# Side-chain changes in a minibinder against a Penicillium cyanovirin-N domain

The target is a cyanovirin-N domain-containing protein from Penicillium.

Target sequence: MAFNETACDIHLSIHDGGTHLVAICNNDEGSGITGDLLLDQCLGNKDGHFEWGGTNFSKNAKNVTFSTEGPDRKPVLHSELLDSSGHYVQDKVDLASHIANVEGELKFTQPED

Starting minibinder: NQNFSPEELKAGEELYKKISEFVKRMKKKGKIGNPFYIVRDGYIYEFEYDPKKDDFELASVRKLQ

The predicted pose of the binder on its target:
Amino acid sequence: MAFNETACDIHLSIHDGGTHLVAICNNDEGSGITGDLLLDQCLGNKDGHFEWGGTNFSKNAKNVTFSTEGPDRKPVLHSELLDSSGHYVQDKVDLASHIANVEGELKFTQPED
Amino acid sequence: NQNFSPEELKAGEELYKKISEFVKRMKKKGKIGNPFYIVRDGYIYEFEYDPKKDDFELASVRKLQ
Repeated sequence: MAFNETACDIHLSIHDGGTHLVAICNNDEGSGITGDLLLDQCLGNKDGHFEWGGTNFSKNAKNVTFSTEGPDRKPVLHSELLDSSGHYVQDKVDLASHIANVEGELKFTQPED
Repeated sequence: NQNFSPEELKAGEELYKKISEFVKRMKKKGKIGNPFYIVRDGYIYEFEYDPKKDDFELASVRKLQ
């Protein structure tokens, strides 16, 4: 289940060289718990592109931003990422594709894996 | 019956503004409690439904320690 369907106040918190996804996540008790997922533990940079299952994309990233896009409120991460030729290239990734709200916790998931 | 400091009241009101559309959606799905709680930044915010306003209001704030 994509986290954005049961979470609100979705935003980034960037500190200590890492990018955190933060949101208020609805739980089965009908309340909300702030979830915090360090994206650098599950998202990497492969030759200027975001890579799920990789690590530490923030190390070689610039202009890391977040937007809510479209009628489905897609949570999209944007950044310029350093490629193997030494150029920063623009990329984006839908965070809902591999992140779920599990009882008020944001968790990396690999659907179909 | 709750007396909030100006800071507590402001924080609770700002929080509710951020979540109010979400609260409406979750209420329609039967997924919002009364009271419901928001755990954020080391605090627990309690919201109670007020039928006169047909909306939730801040009922308490306490530090999560």

Nothing here has been measured in the laboratory: the structures and all effects on binding are computed predictions.

## I38T

The first candidate puts threonine in place of I38, which lies in the binder's first strand and rests against target I24 and G32. It is predicted to bind far worse than the starting design, which remains the reference, the best design so far and the basis for the next change. The binder can no longer be placed reliably on the target. Threonine keeps isoleucine's branching but is smaller and polar, so it probably covers this nonpolar patch poorly.

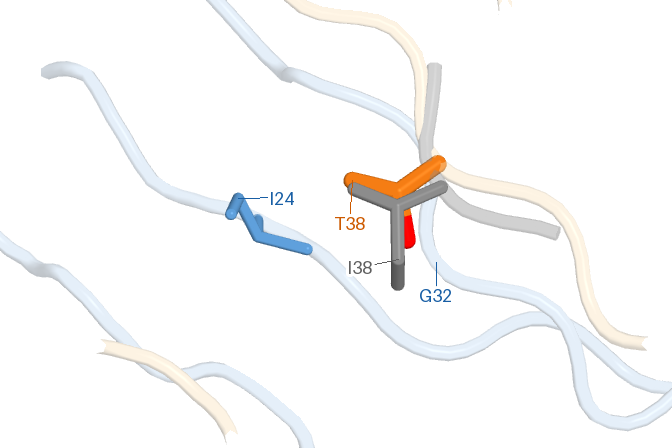
I38T beside target I24 and G32, with the old side chain in gray, the new one in orange and target residues in blue. Dashes in these pictures mark polar contacts in a single prediction; the text follows the consensus of the predictions, so the two can differ.

## F22E

F22, on the binder's first helix, lies across target T6, A7, C8 and N26. Changing it to glutamate is predicted to impair binding severely, and no dependable arrangement of the complex emerges. A likely reason is that a broad ring gives way to a carboxylate, which is costly to bury without a positive partner.

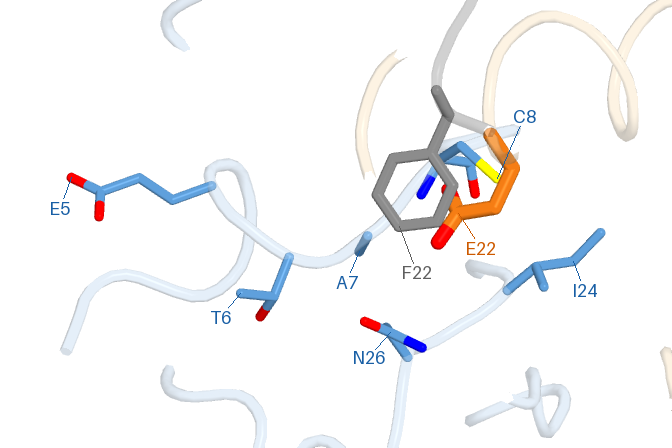
F22E overlaid on the reference's pose, with target E5, T6, A7, C8, I24 and N26.

## K31R

Binder loop residue K31, which hydrogen-bonds to target N26 through its backbone alone, becomes arginine. This candidate is predicted to bind better and becomes the reference, so R31 is carried forward. The backbone bond persists, and the side chain now both hydrogen-bonds to N26 and lies against it. Since the charge is unchanged, the gain plausibly comes from arginine's flat guanidinium group, which offers hydrogen-bond donors and a broad surface to the asparagine.

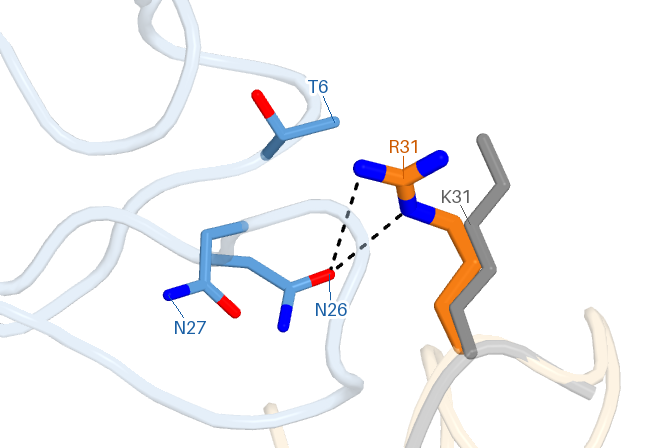
K31R with target T6, N26 and N27.

## R31L

Leucine replaces the binder's new R31, which engages target N26 through both backbone and side chain. Predicted binding is far worse. Only the backbone bond survives at this position, and binder I38 loses its contact with target G32. Leucine's side chain cannot donate a hydrogen bond, which probably makes it a poor partner for this polar site.

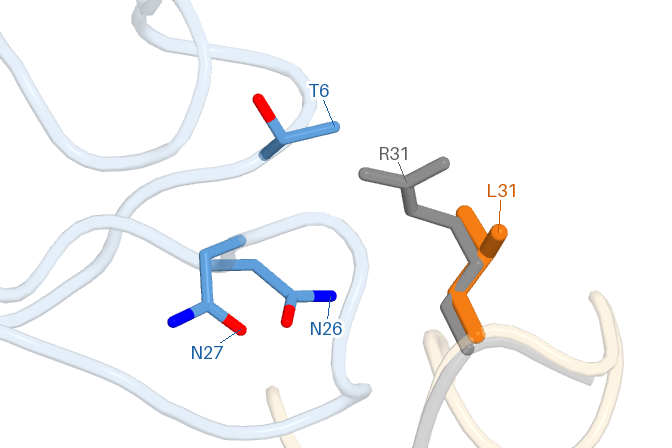
R31L with target T6, N26 and N27.

## R31I

The same binder arginine, with its bonds to target N26, is exchanged for isoleucine. The change is predicted to impair binding greatly, and the binder's position on the target becomes uncertain. Isoleucine also lacks side-chain donors, and its branching next to the backbone may additionally strain the loop.

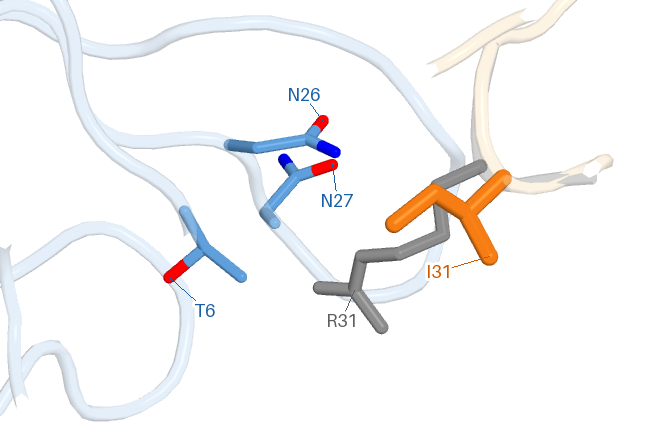
R31I with target T6, N26 and N27.

## R31Q

Glutamine, polar but neutral, takes the place of binder R31 against target N26. This candidate is predicted to bind much worse, and the reference keeps arginine. The backbone bond remains, but the side-chain contacts vanish, as does the contact between binder V39 and target I33. Polarity alone appears insufficient; arginine's reach, shape and charge may all contribute.

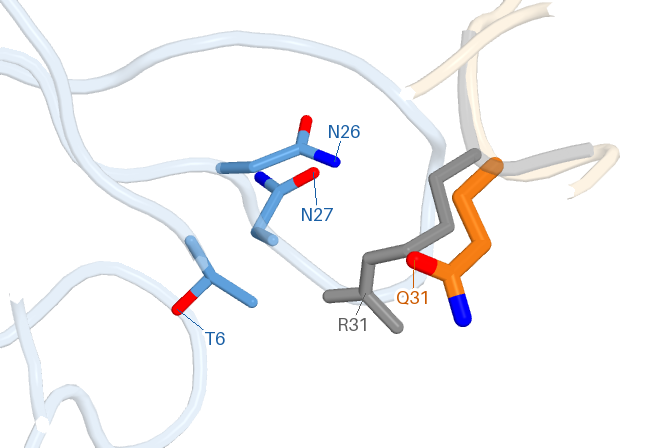
R31Q with target T6, N26 and N27.

## F36N

In the binder's first strand, F36 only grazes target G30 and S31. With asparagine there, the design is predicted to bind far worse. The new residue is just as marginal to the interface, while binder V39 loses its packing against target I33. Direct contacts explain little here, and the ring may instead support the binder's own fold.

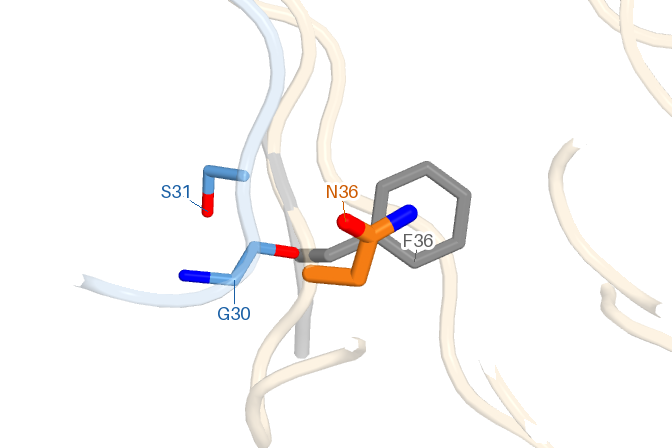
F36N with target G30 and S31.

## F22I

This change swaps binder F22, which covers target T6, A7, C8 and N26, for the aliphatic isoleucine. It is predicted to impair binding sharply, leaving no well-defined complex. Taken with F22E, this suggests that hydrophobicity is not enough, and that spanning these residues takes the width of a ring.

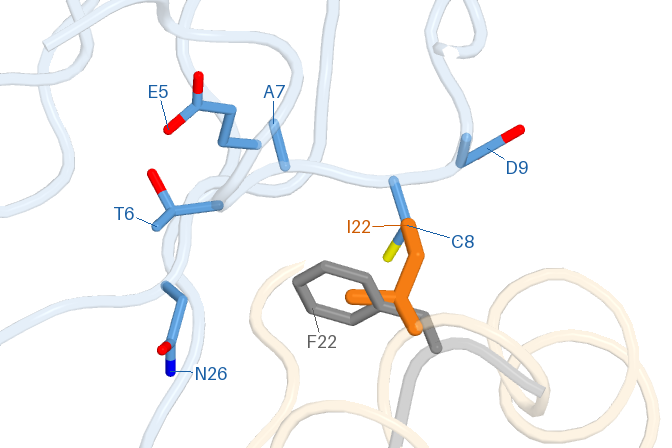
F22I superimposed on the reference's pose, with target E5, T6, A7, C8, D9 and N26.

## V39K

Lysine replaces binder V39, whose backbone pairs with target G32 and T34 while its side chain sits against target I33. The candidate is predicted to bind far worse. The backbone hydrogen bonds are retained, but the I33 contact is lost. Strand pairing thus seems to need nonpolar packing alongside it, which a compact, strand-favoring valine supplies more readily than a flexible, charged lysine.

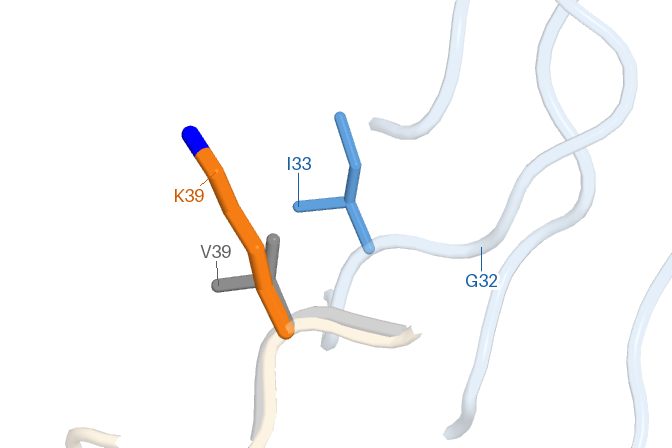
V39K with target G32 and I33.

## K18Y

K18, on the binder's first helix, leans against target D9. Tyrosine in its place is predicted to impair binding heavily, and the binder finds no reliable placement. The lysine forms no modelled salt bridge, but its charge may still complement the aspartate. Alternatively, the rigid ring may not fit.

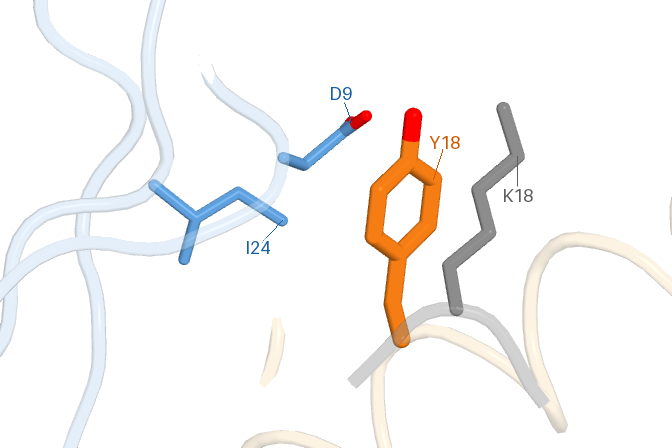
K18Y overlaid on the reference's pose, with target D9 and I24.

## M26H

Histidine is substituted for binder M26, a helix residue that in the reference only brushes target E5 and N26. The prediction is for much worse binding. The histidine keeps just a faint contact with E5, and binder V39 no longer meets target I33. A rigid, polar ring may fit badly where methionine can adapt, shifting how the binder sits.

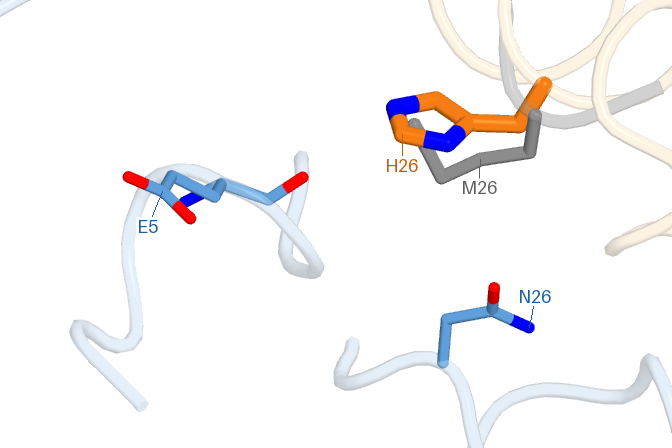
M26H with target E5 and N26.

## M26V

Binder M26, with its light contacts to target E5 and N26, next becomes valine. This candidate is predicted to bind worse, though the loss is smaller than with histidine. Valine settles against target N26, and binder R25 gains a hydrogen bond to the backbone of target E5. These added contacts do not explain the result. Valine may preserve useful nonpolar character while suiting the helix less well than methionine.

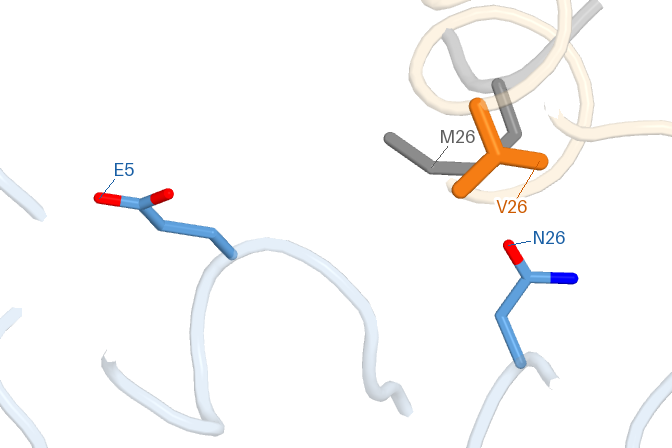
M26V with target E5 and N26.

## Y37S

The binder's strand residue Y37 uses its backbone to hydrogen-bond with target S31 and G32. Shortening it to serine is predicted to impair binding. Those bonds all persist, so they cannot account for the loss. Tyrosine's greater preference for strands, or its larger surface, may help to steady this segment.

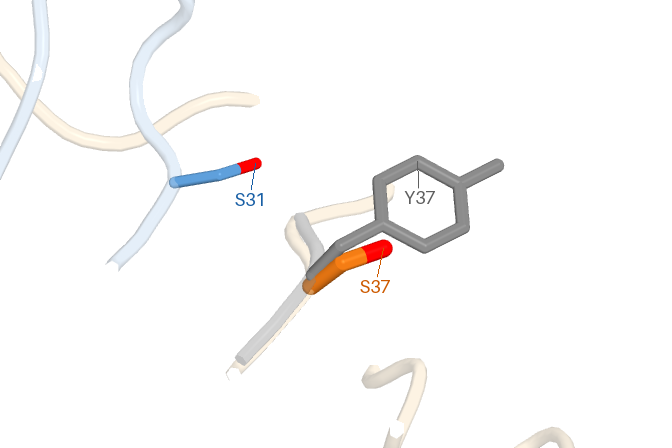
Y37S with target S31.

## R25D

On the binder's first helix, R25 lies against target R73, bringing like charges together; aspartate reverses the charge on the binder's side. The candidate is predicted to bind about as well as the reference and is not carried forward. D25 makes no persistent contact with the target. Any relief from repulsion may be offset by lost packing, with aspartate perhaps too short to form a salt bridge.

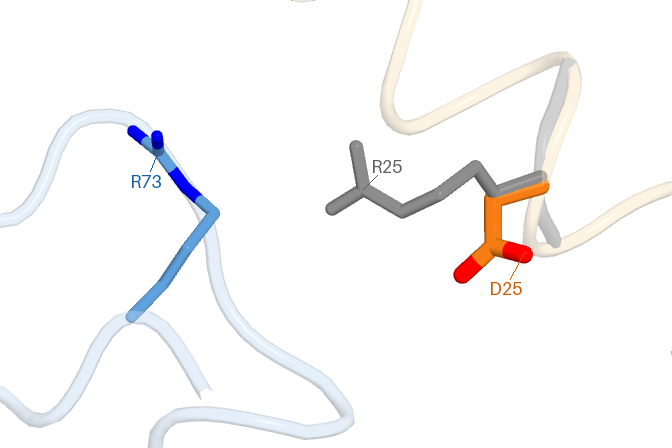
R25D with target R73.

## I19V

Binder I19 reaches from the first helix to target C8, and valine shortens it by one carbon. The design is predicted to bind far worse. V19 still contacts C8, but binder I38 loses its hold on target G32. The extra carbon may help to pack the helix against the strand, keeping both in position to meet the target.

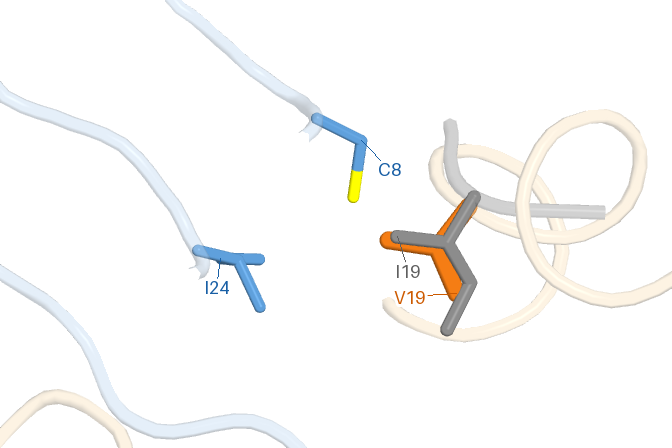
I19V with target C8 and I24.

## F36T

Threonine, which is common in strands, replaces binder F36 at its glancing contact with target G30 and S31. This change is predicted to impair binding greatly. T36 gains a hydrogen bond to the backbone of target G30, while binder I38 loses contact with target G32. Both small polar replacements at position 36 disturb packing farther along the strand, consistent with a structural role for phenylalanine.

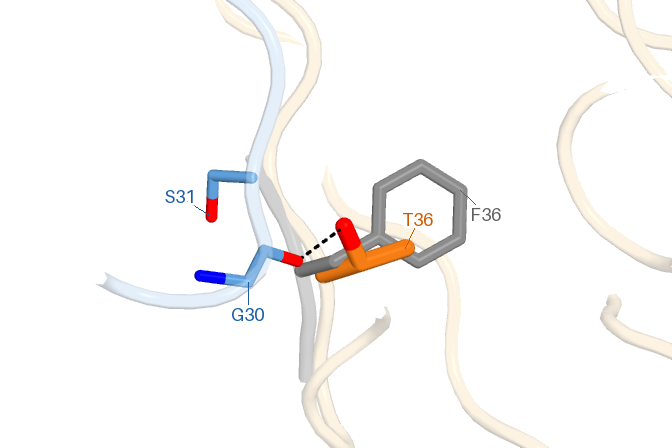
F36T with target G30 and S31.

## I32S

Binder loop residue I32, only lightly in contact with target N26 and G30, becomes serine. Binding is predicted to be far worse, and the geometry of the complex is left unresolved. With so little direct contact to lose, the likelier explanation is that isoleucine anchors the loop that presents binder R31 and G33.

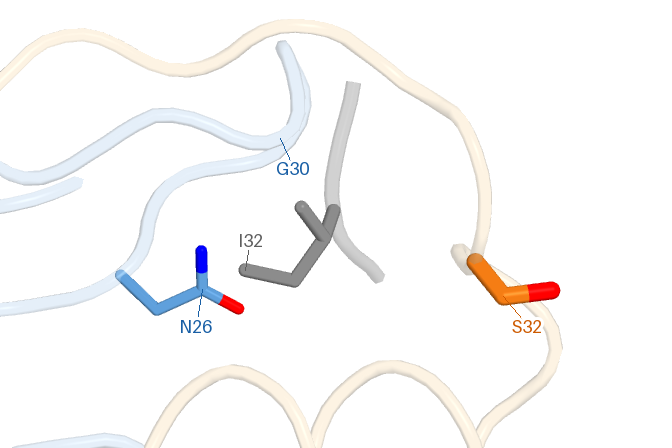
I32S superimposed on the reference's pose, with target N26 and G30.

## R25Y

An uncharged tyrosine replaces binder R25, the arginine lying against the like-charged target R73. The change is predicted to improve binding, and this candidate becomes the reference. Y25 has no lasting contact with the target, but neighboring binder M26 now rests against target T6. Removing repulsion is probably not the whole explanation, because R25D also removes it and gains nothing. Tyrosine may suit the helix better than aspartate does, or help M26 to settle.

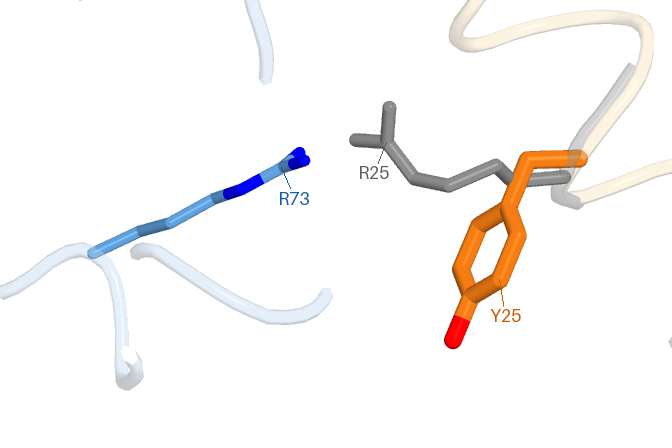
R25Y with target R73.

## K31R+R25Y

The best design overall carries K31R+R25Y. It is predicted to bind far better than the starting design, and its interface is modelled with confidence. In this complex, binder Y37 also hydrogen-bonds to target E29 and lies against target S31.

Final sequence: NQNFSPEELKAGEELYKKISEFVKYMKKKGRIGNPFYIVRDGYIYEFEYDPKKDDFELASVRKLQ

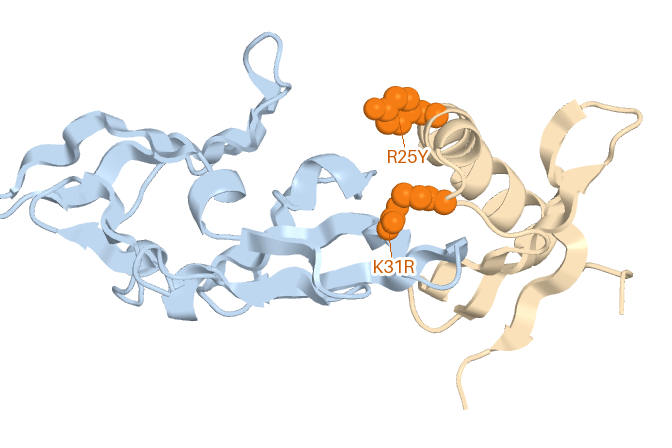
The whole final complex, with the target in pale blue, the binder in pale orange and the side chains changed by K31R+R25Y as orange spheres.

## What the predictions favor

The predictions favor a binder that pairs its backbone with the target strand from G30 to T34, here through binder G33, Y37 and V39. Branched nonpolar side chains accompany that pairing, with binder I38 against target I24 and G32, and binder V39 against target I33. Tyrosine is preferred to serine at binder position 37. Binder R40 forms a salt bridge with target D9, although no candidate tests it.

On the binder's helix, the favored residues are an aromatic F22 across target T6 to C8 and N26, a full-sized I19 against target C8, a flexible nonpolar M26 by target T6, and lysine rather than tyrosine at position 18, near target D9. Binder position 25 does better with tyrosine than with either charged residue tried. In the binder's loop, position 31 favors arginine, whose side chain can hydrogen-bond to target N26.

The predictions argue against shrinking the nonpolar contact residues or making them polar. The same caution applies to binder I32 and F36, which scarcely reach the target but may hold the binding surface in shape. An added hydrogen bond, as in F36T or M26V, does not by itself make a design better.